# Antibody substitutions at the helical surface of YdgT

The target is the transcription modulator YdgT from Salmonella paratyphi A. Its binding site is mostly helical, mixing aromatic and aliphatic side chains with charged and polar ones.

Target sequence: MTVQDYLLKFRKISSLESLEKLFDHLNYTLTDDMDIVNMYRAADHRRAELVSGGRLFDVGQVPQSVWRYVQ

Starting antibody Fv: VH: QITLKESGPTLVKPTQTLTLTCTFSGFSLSLSTIRFSWIRQPPGKALEWLASIFANDQKHYNPSLKSRLTVTKDTSKNQVVLTMTNMDPVDTATYYCARNIHFEFAYWGQGTLVTVSS VL: DIQMTQSPSSLSTSVGDRVTITCRASQDISDILAWYQQKPGKAPKLLIYDASKLQSGVASRFSGSGSGTDFTFTISSLQPEDVATYFCQQGLTRHYTFGQGTKLEIK

Here is the predicted structure of the unmutated complex.
Amino acid sequence: MTVQDYLLKFRKISSLESLEKLFDHLNYTLTDDMDIVNMYRAADHRRAELVSGGRLFDVGQVPQSVWRYVQ
Amino acid sequence: QITLKESGPTLVKPTQTLTLTCTFSGFSLSLSTIRFSWIRQPPGKALEWLASIFANDQKHYNPSLKSRLTVTKDTSKNQVVLTMTNMDPVDTATYYCARNIHFEFAYWGQGTLVTVSS
Amino acid sequence: DIQMTQSPSSLSTSVGDRVTITCRASQDISDILAWYQQKPGKAPKLLIYDASKLQSGVASRFSGSGSGTDFTFTISSLQPEDVATYFCQQGLTRHYTFGQGTKLEIK
Repeated sequence: MTVQDYLLKFRKISSLESLEKLFDHLNYTLTDDMDIVNMYRAADHRRAELVSGGRLFDVGQVPQSVWRYVQ
Repeated sequence: QITLKESGPTLVKPTQTLTLTCTFSGFSLSLSTIRFSWIRQPPGKALEWLASIFANDQKHYNPSLKSRLTVTKDTSKNQVVLTMTNMDPVDTATYYCARNIHFEFAYWGQGTLVTVSS
Repeated sequence: DIQMTQSPSSLSTSVGDRVTITCRASQDISDILAWYQQKPGKAPKLLIYDASKLQSGVASRFSGSGSGTDFTFTISSLQPEDVATYFCQQGLTRHYTFGQGTKLEIK
């Protein structure tokens, strides 16, 4: 699955608490290295959206100023 | 500003257990988004990743050292703790606490040199 | 584990020169590669992530390229403050591994 595919899964979620539960599930269940990488990228992207008041960003378009809140 | 600082003993004897603490600050996000790693560097040698702990308390260990390593966190104290058993002189290294950004280590502590000798 | 091999192990060159360091992975790691600078007695500093993306606050003379197994790190014009050891690191697997380092000196 791509980063965009995982992001669409995470976008069904509106709270950081629920996002971390889905992340936890996928982090334990995924076995393919590239699926894990893409899932991690999507999870961090969705965390950035949620800490920005739910504002949506396209993949690769999260502002640098937002990343410090996810880090 | 994000900061990390390692603390613990600088000298241990062979067979002893090393306990290192990483104290962190400067986060504006909940601790559930934080991923921390321990990395060591023997003098003049390559960096070696030891362990990582995720916000959901999931832990990953270097498979060659897994039986000797335990990583835990205490969110009330802003601390991540590494325990490494059965220390040997080859484990002499600078030990770093680092925070992962994606798949890389964007923030590092200053490191603490741990010498293992009789 | 994925082995990361750097070349050269050391390098001495002049201020203003172009510096090139290579890193080879023992298996395909896509673009999940980072480059670090480490000065004596200091922690590593992240310069490049995802093979070619510049970390925030890092000078534009630093760049990276490559994908798969072969990666290149470049300093377009060496400055005196760039004297350091440089490391690559793979992040594809959750068993992170580092290159042995390249020590860069000024003549």

Residues are numbered sequentially along each chain. Initially, the heavy-chain loops reach from target Glu20, Asp24 and Asn27 across Tyr40 and Asp44 to the terminal Gln71, while light-chain contacts center on target Asp33 through Arg41. All structures and outcomes here are computed predictions, untested by experiment. Each mutant is made from the baseline, the best design so far, and compared with it.

## Heavy-chain Gln58Trp

The Gln58Trp mutant ranks slightly higher and becomes the baseline. In CDR-H2, tryptophan still lies against target Asn27 and Tyr28 but lacks glutamine's hydrogen bond to Asn27. Elsewhere, heavy-chain Ser32 gains a hydrogen bond to target Glu20, and heavy-chain Arg35 loses its salt bridge to target Asp44. These mixed changes do not clearly explain the small gain.

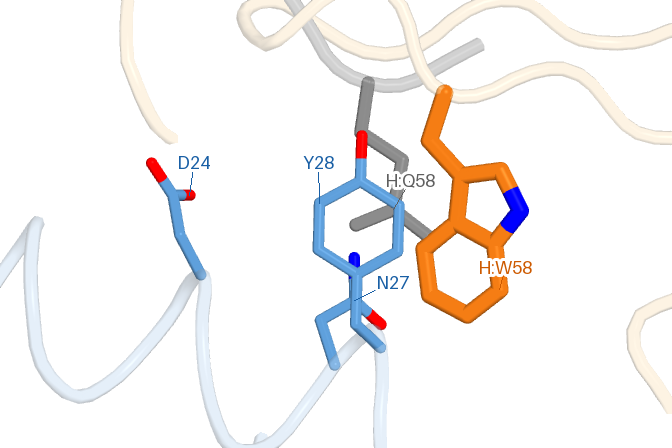
Heavy-chain Gln58Trp, with the old side chain gray, the new one orange, and target Asp24, Asn27 and Tyr28 blue. Dashes in these pictures mark polar contacts in a single prediction; the text goes by what most predictions agree on, which may be fewer bonds.

## Heavy-chain Arg35Gln and Ile101Phe, light-chain Ile32Val

Together, Arg35Gln, Ile101Phe and Ile32Val are computed to be favorable and are carried forward. Their contacts change little: heavy-chain Gln35 grazes target Tyr40, heavy-chain Phe101 meets Gln71, and light-chain Val32 meets Val37, all as before. Removing a positive charge that began near target Arg47 may help, but no substitution can be credited alone.

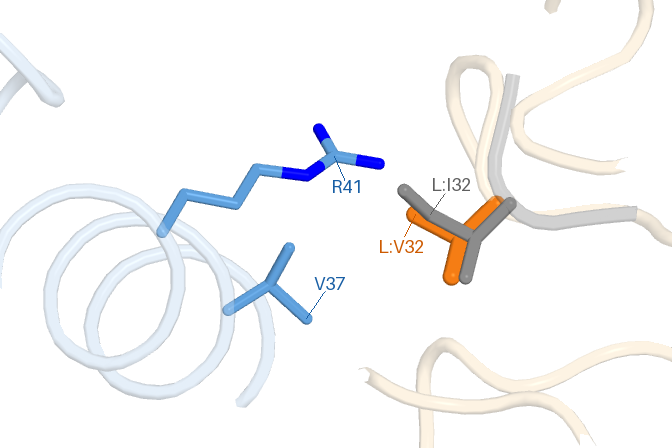
Light-chain Ile32Val beside target Val37 and Arg41.

## Heavy-chain Trp58Gln

The Trp58Gln reversion is predicted to bind better and is kept. Glutamine retains the packing against target Asn27 and Tyr28 and adds hydrogen bonds to Asn27's side chain and backbone. Light-chain Arg94 also gains a bond to that backbone. The reversed preference suggests that the best residue here depends on the rest of the interface.

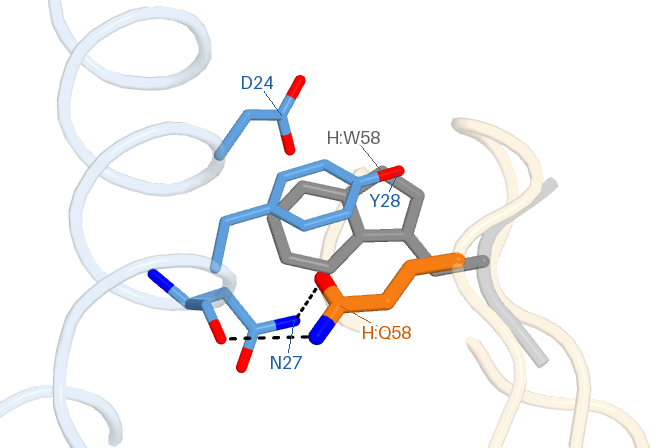
Heavy-chain Trp58Gln with target Asp24, Asn27 and Tyr28.

## Heavy-chain Gln58Phe

Predicted binding is weaker with Gln58Phe, so glutamine stays. The ring rests against target Tyr28 but cannot replace the amide's hydrogen bonds to Asn27, and light-chain Arg94 loses its bond to that residue's backbone. Aromatic packing apparently fails to compensate in this setting.

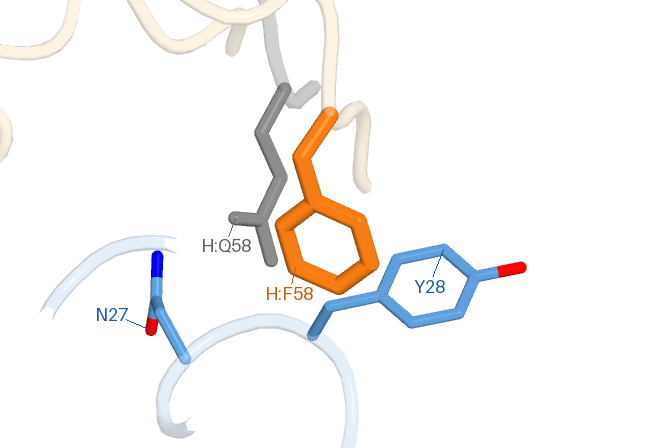
Heavy-chain Gln58Phe with target Asn27 and Tyr28.

## Light-chain Arg94Gln

The Arg94Gln mutant ranks lower and is dropped. From CDR-L3, arginine hydrogen-bonds to target Asn27 and Tyr40 and lies against Ile36. The shorter glutamine keeps only the Tyr40 bond. Heavy-chain Phe54 and Gln58 also lose contacts with target Asn27, suggesting that arginine helps organize both chains around it.

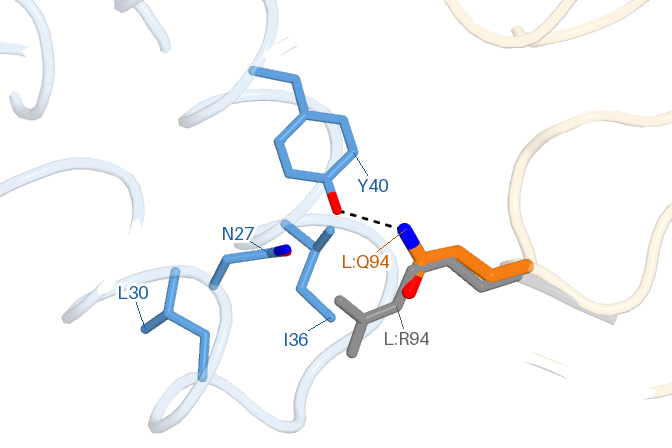
Light-chain Arg94Gln among target Asn27, Leu30, Ile36 and Tyr40.

## Light-chain Thr93Ser

Thr93Ser leaves predicted binding about the same and is not adopted. Either side chain only brushes target Asp33, so threonine's methyl group probably contributes little. New contacts between heavy-chain Asn56 and target Tyr28 bring no evident benefit.

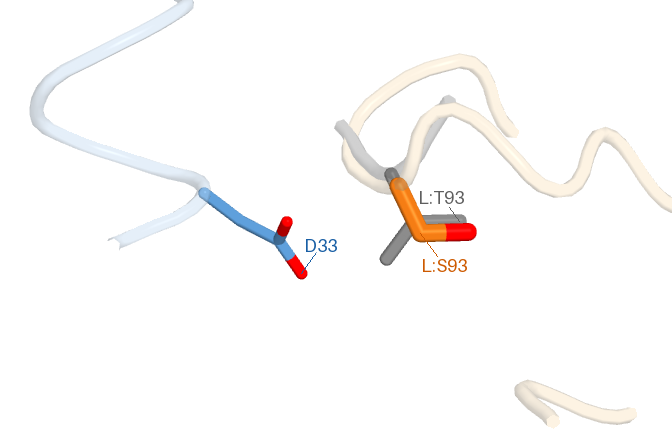
Light-chain Thr93Ser beside target Asp33.

## Heavy-chain Ser32Lys

Ser32Lys comes out behind in the prediction, and serine remains. This CDR-H1 serine hydrogen-bonds to target Glu20 and fits against Glu20 and Phe23. Lysine hardly contacts Glu20 despite its complementary charge, and heavy-chain His102 loses its bond to target Asp44. The position seems to suit a short polar group better than a long cation.

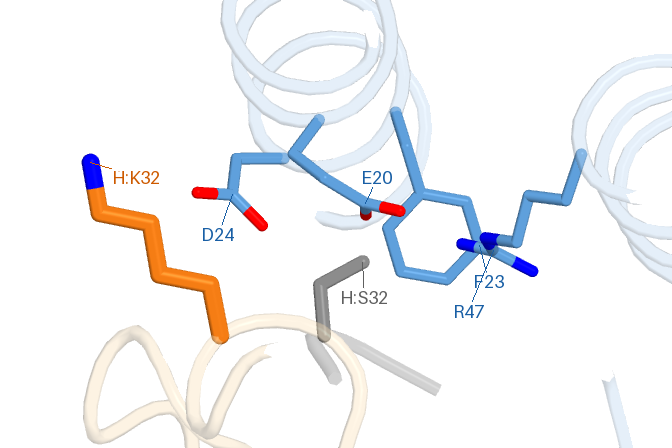
Heavy-chain Ser32Lys with target Glu20, Phe23, Asp24 and Arg47.

## Heavy-chain Phe101Lys

The Phe101Lys mutant ranks about level with the baseline, which stands. In CDR-H3, phenylalanine touches target Asp44, Val70 and Gln71, whereas lysine finds no lasting partner. New hydrogen bonds, from heavy-chain Thr33 to target Asp44 and from heavy-chain Tyr107 to target Gln71, may offset the lost packing.

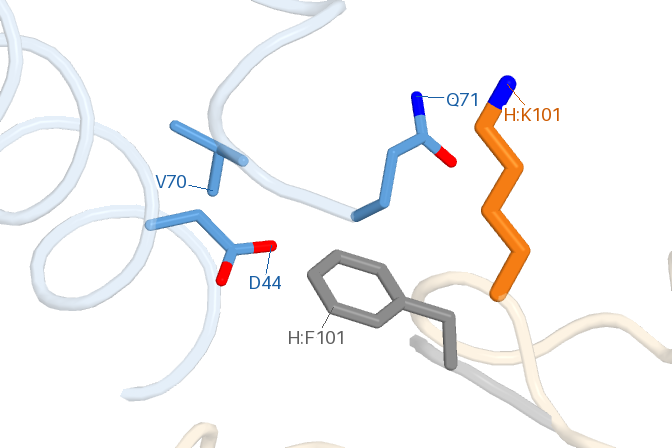
Heavy-chain Phe101Lys with target Asp44, Val70 and Gln71.

## Light-chain Arg94Phe

Arg94Phe is computed to be unfavorable, so arginine is retained. Phenylalanine lies against target Ile36 and Tyr40 but makes none of arginine's hydrogen bonds, and heavy-chain Phe54 and Gln58 again lose contacts with target Asn27. Both replacements give up Asn27, which points to a need for long reach combined with hydrogen-bond donors.

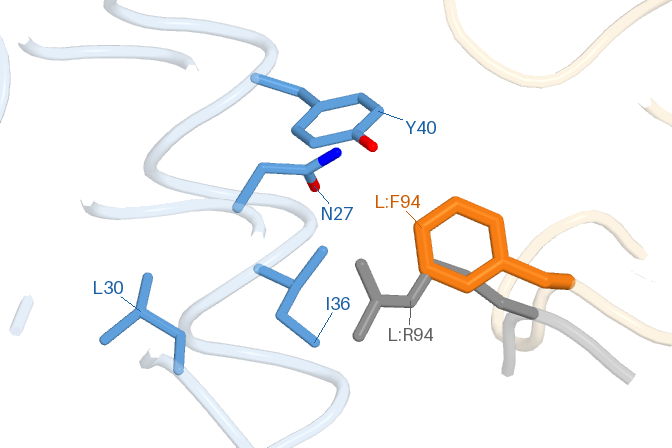
Light-chain Arg94Phe among target Asn27, Leu30, Ile36 and Tyr40.

## Heavy-chain Thr33Ser, His102Ser and Ala106Leu

With Thr33Ser, His102Ser and Ala106Leu, predicted binding is stronger, and all three enter the baseline. Ser33 only skims target Phe23 and Arg47, where threonine was packed, while Ser102 preserves histidine's hydrogen bond to target Asp44. Leu106 reaches target Gln71, which alanine did not, and heavy-chain Phe101 adds target Trp67. Fuller packing near the target's C-terminus is a plausible cause, though the contributions cannot be separated.

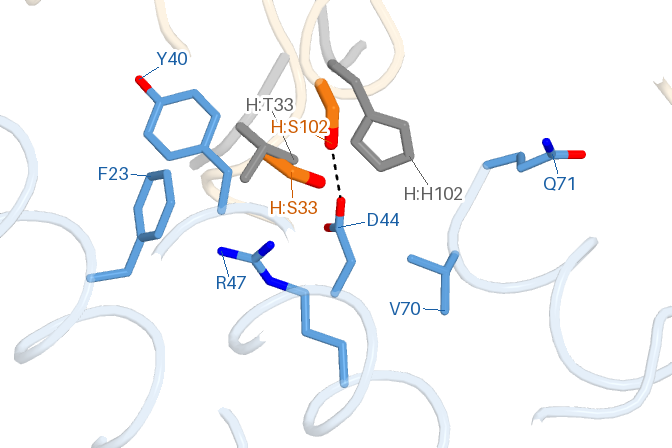
Heavy-chain Thr33Ser and His102Ser with target Phe23, Tyr40, Asp44 and Arg47.

## Heavy-chain Gln58Thr and Phe103Leu, light-chain Leu92Arg

Combining Gln58Thr, Phe103Leu and Leu92Arg makes little predicted difference, and none is kept. Heavy-chain Thr58 gives up the bonds to target Asn27, while heavy-chain Leu103 covers target Val37 and Tyr40 as phenylalanine did. Light-chain Arg92 retains target Met34 but releases Asp33. Contacts between CDR-H1 and target Glu20 also rearrange, so gains may mask losses.

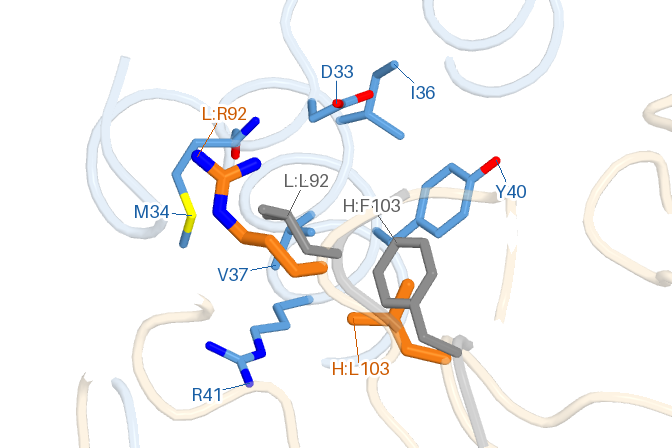
Heavy-chain Phe103Leu and light-chain Leu92Arg with target Asp33, Met34, Val37 and Tyr40.

## Heavy-chain Phe54Tyr, Phe101Gly and Ser102His

The mutant carrying Phe54Tyr, Phe101Gly and Ser102His is predicted to bind far worse and is discarded. Tyr54 trades packing on target Tyr40 for a hydrogen bond. His102 keeps the bond to target Asp44 and adds contact with Phe23 and Tyr40. Gly101 loses the ring's packing against target Asp44, Trp67, Val70 and Gln71, and heavy-chain Leu106 also leaves Gln71. The uncovered patch and glycine's flexibility may be costly, but the other substitutions could share the blame.

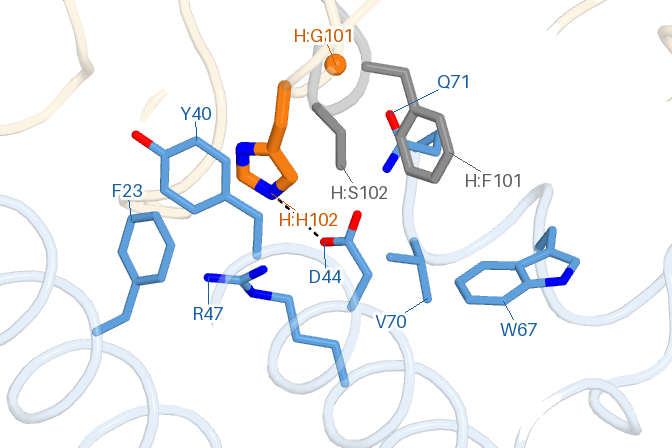
Heavy-chain Ser102His and Phe101Gly with target Phe23, Tyr40, Asp44, Trp67, Val70 and Gln71.

## Heavy-chain Asn56Ser

Asn56Ser comes out ahead in the prediction and joins the baseline. The local contacts do not explain this: asparagine hydrogen-bonds and packs with target Asp24, which serine scarcely reaches. The smaller CDR-H2 residue may let its neighbors settle differently. Heavy-chain Phe54 shifts from target Tyr40 to Phe23, heavy-chain Ser102 picks up Tyr40, and the backbone of heavy-chain Ser33 bonds to target Glu20.

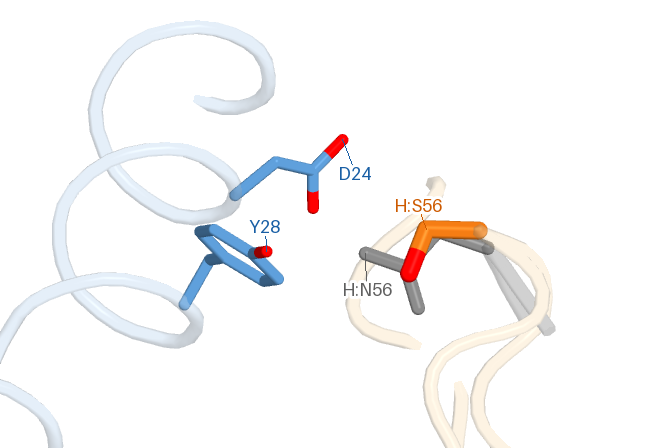
Heavy-chain Asn56Ser beside target Asp24 and Tyr28.

## Heavy-chain Phe101Lys revisited

On this baseline, Phe101Lys ranks lower, and phenylalanine stays. Lysine again makes no persistent contact, but the packing it forfeits now includes target Trp67. Heavy-chain Leu106 and Tyr107 also lose contacts with target Gln71. A previously neutral substitution thus appears costly once more of the interface depends on the ring.

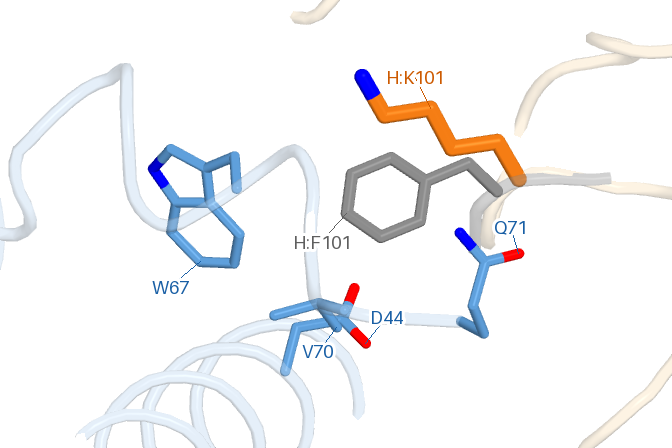
Heavy-chain Phe101Lys with target Asp44, Trp67, Val70 and Gln71.

## The resulting design

The best design overall is the Asn56Ser mutant, which ranks far higher than the start and has a confidently predicted interface. It carries heavy-chain Thr33Ser, Arg35Gln, Asn56Ser, Ile101Phe, His102Ser and Ala106Leu, with light-chain Ile32Val.

Final sequence: VH: QITLKESGPTLVKPTQTLTLTCTFSGFSLSLSSIQFSWIRQPPGKALEWLASIFASDQKHYNPSLKSRLTVTKDTSKNQVVLTMTNMDPVDTATYYCARNFSFEFLYWGQGTLVTVSS VL: DIQMTQSPSSLSTSVGDRVTITCRASQDISDVLAWYQQKPGKAPKLLIYDASKLQSGVASRFSGSGSGTDFTFTISSLQPEDVATYFCQQGLTRHYTFGQGTKLEIK

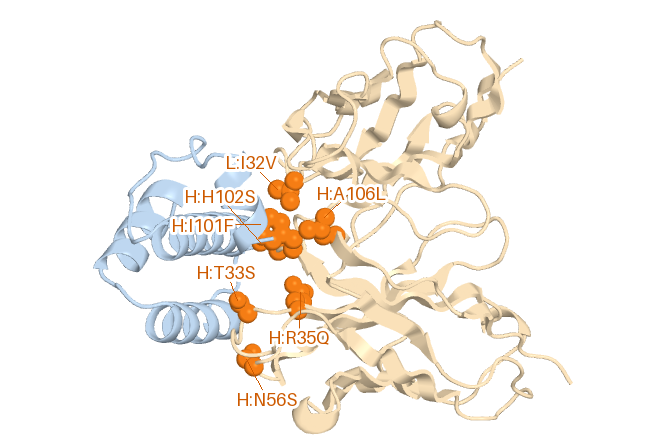
The final complex, with the target pale blue, the binder pale orange, and side chains that differ from the start as orange spheres.

## What YdgT wants from a binder

Around target Asn27, the predictions favor hydrogen-bonding side chains: a long arginine at light-chain 94 and, depending on context, glutamine at heavy-chain 58. Small polar residues suit the acidic sites, with heavy-chain Ser32 and Ser33 at target Glu20, heavy-chain Ser56 near target Asp24, and heavy-chain Ser102 at target Asp44.

At target Trp67, Val70 and Gln71, the predictions favor hydrophobic bulk from heavy-chain Phe101, accompanied by Leu106. Heavy-chain Phe103 covers target Val37 and Tyr40, where leucine may also serve. Light-chain Asp31 and Asp50 form salt bridges with target Arg41 in both the starting and final models, although no mutant tests them.

The predictions argue against lysine at heavy-chain 32, phenylalanine at heavy-chain 58, and glutamine or phenylalanine at light-chain 94. They also disfavor removing the ring at heavy-chain 101 once the surrounding packing is established.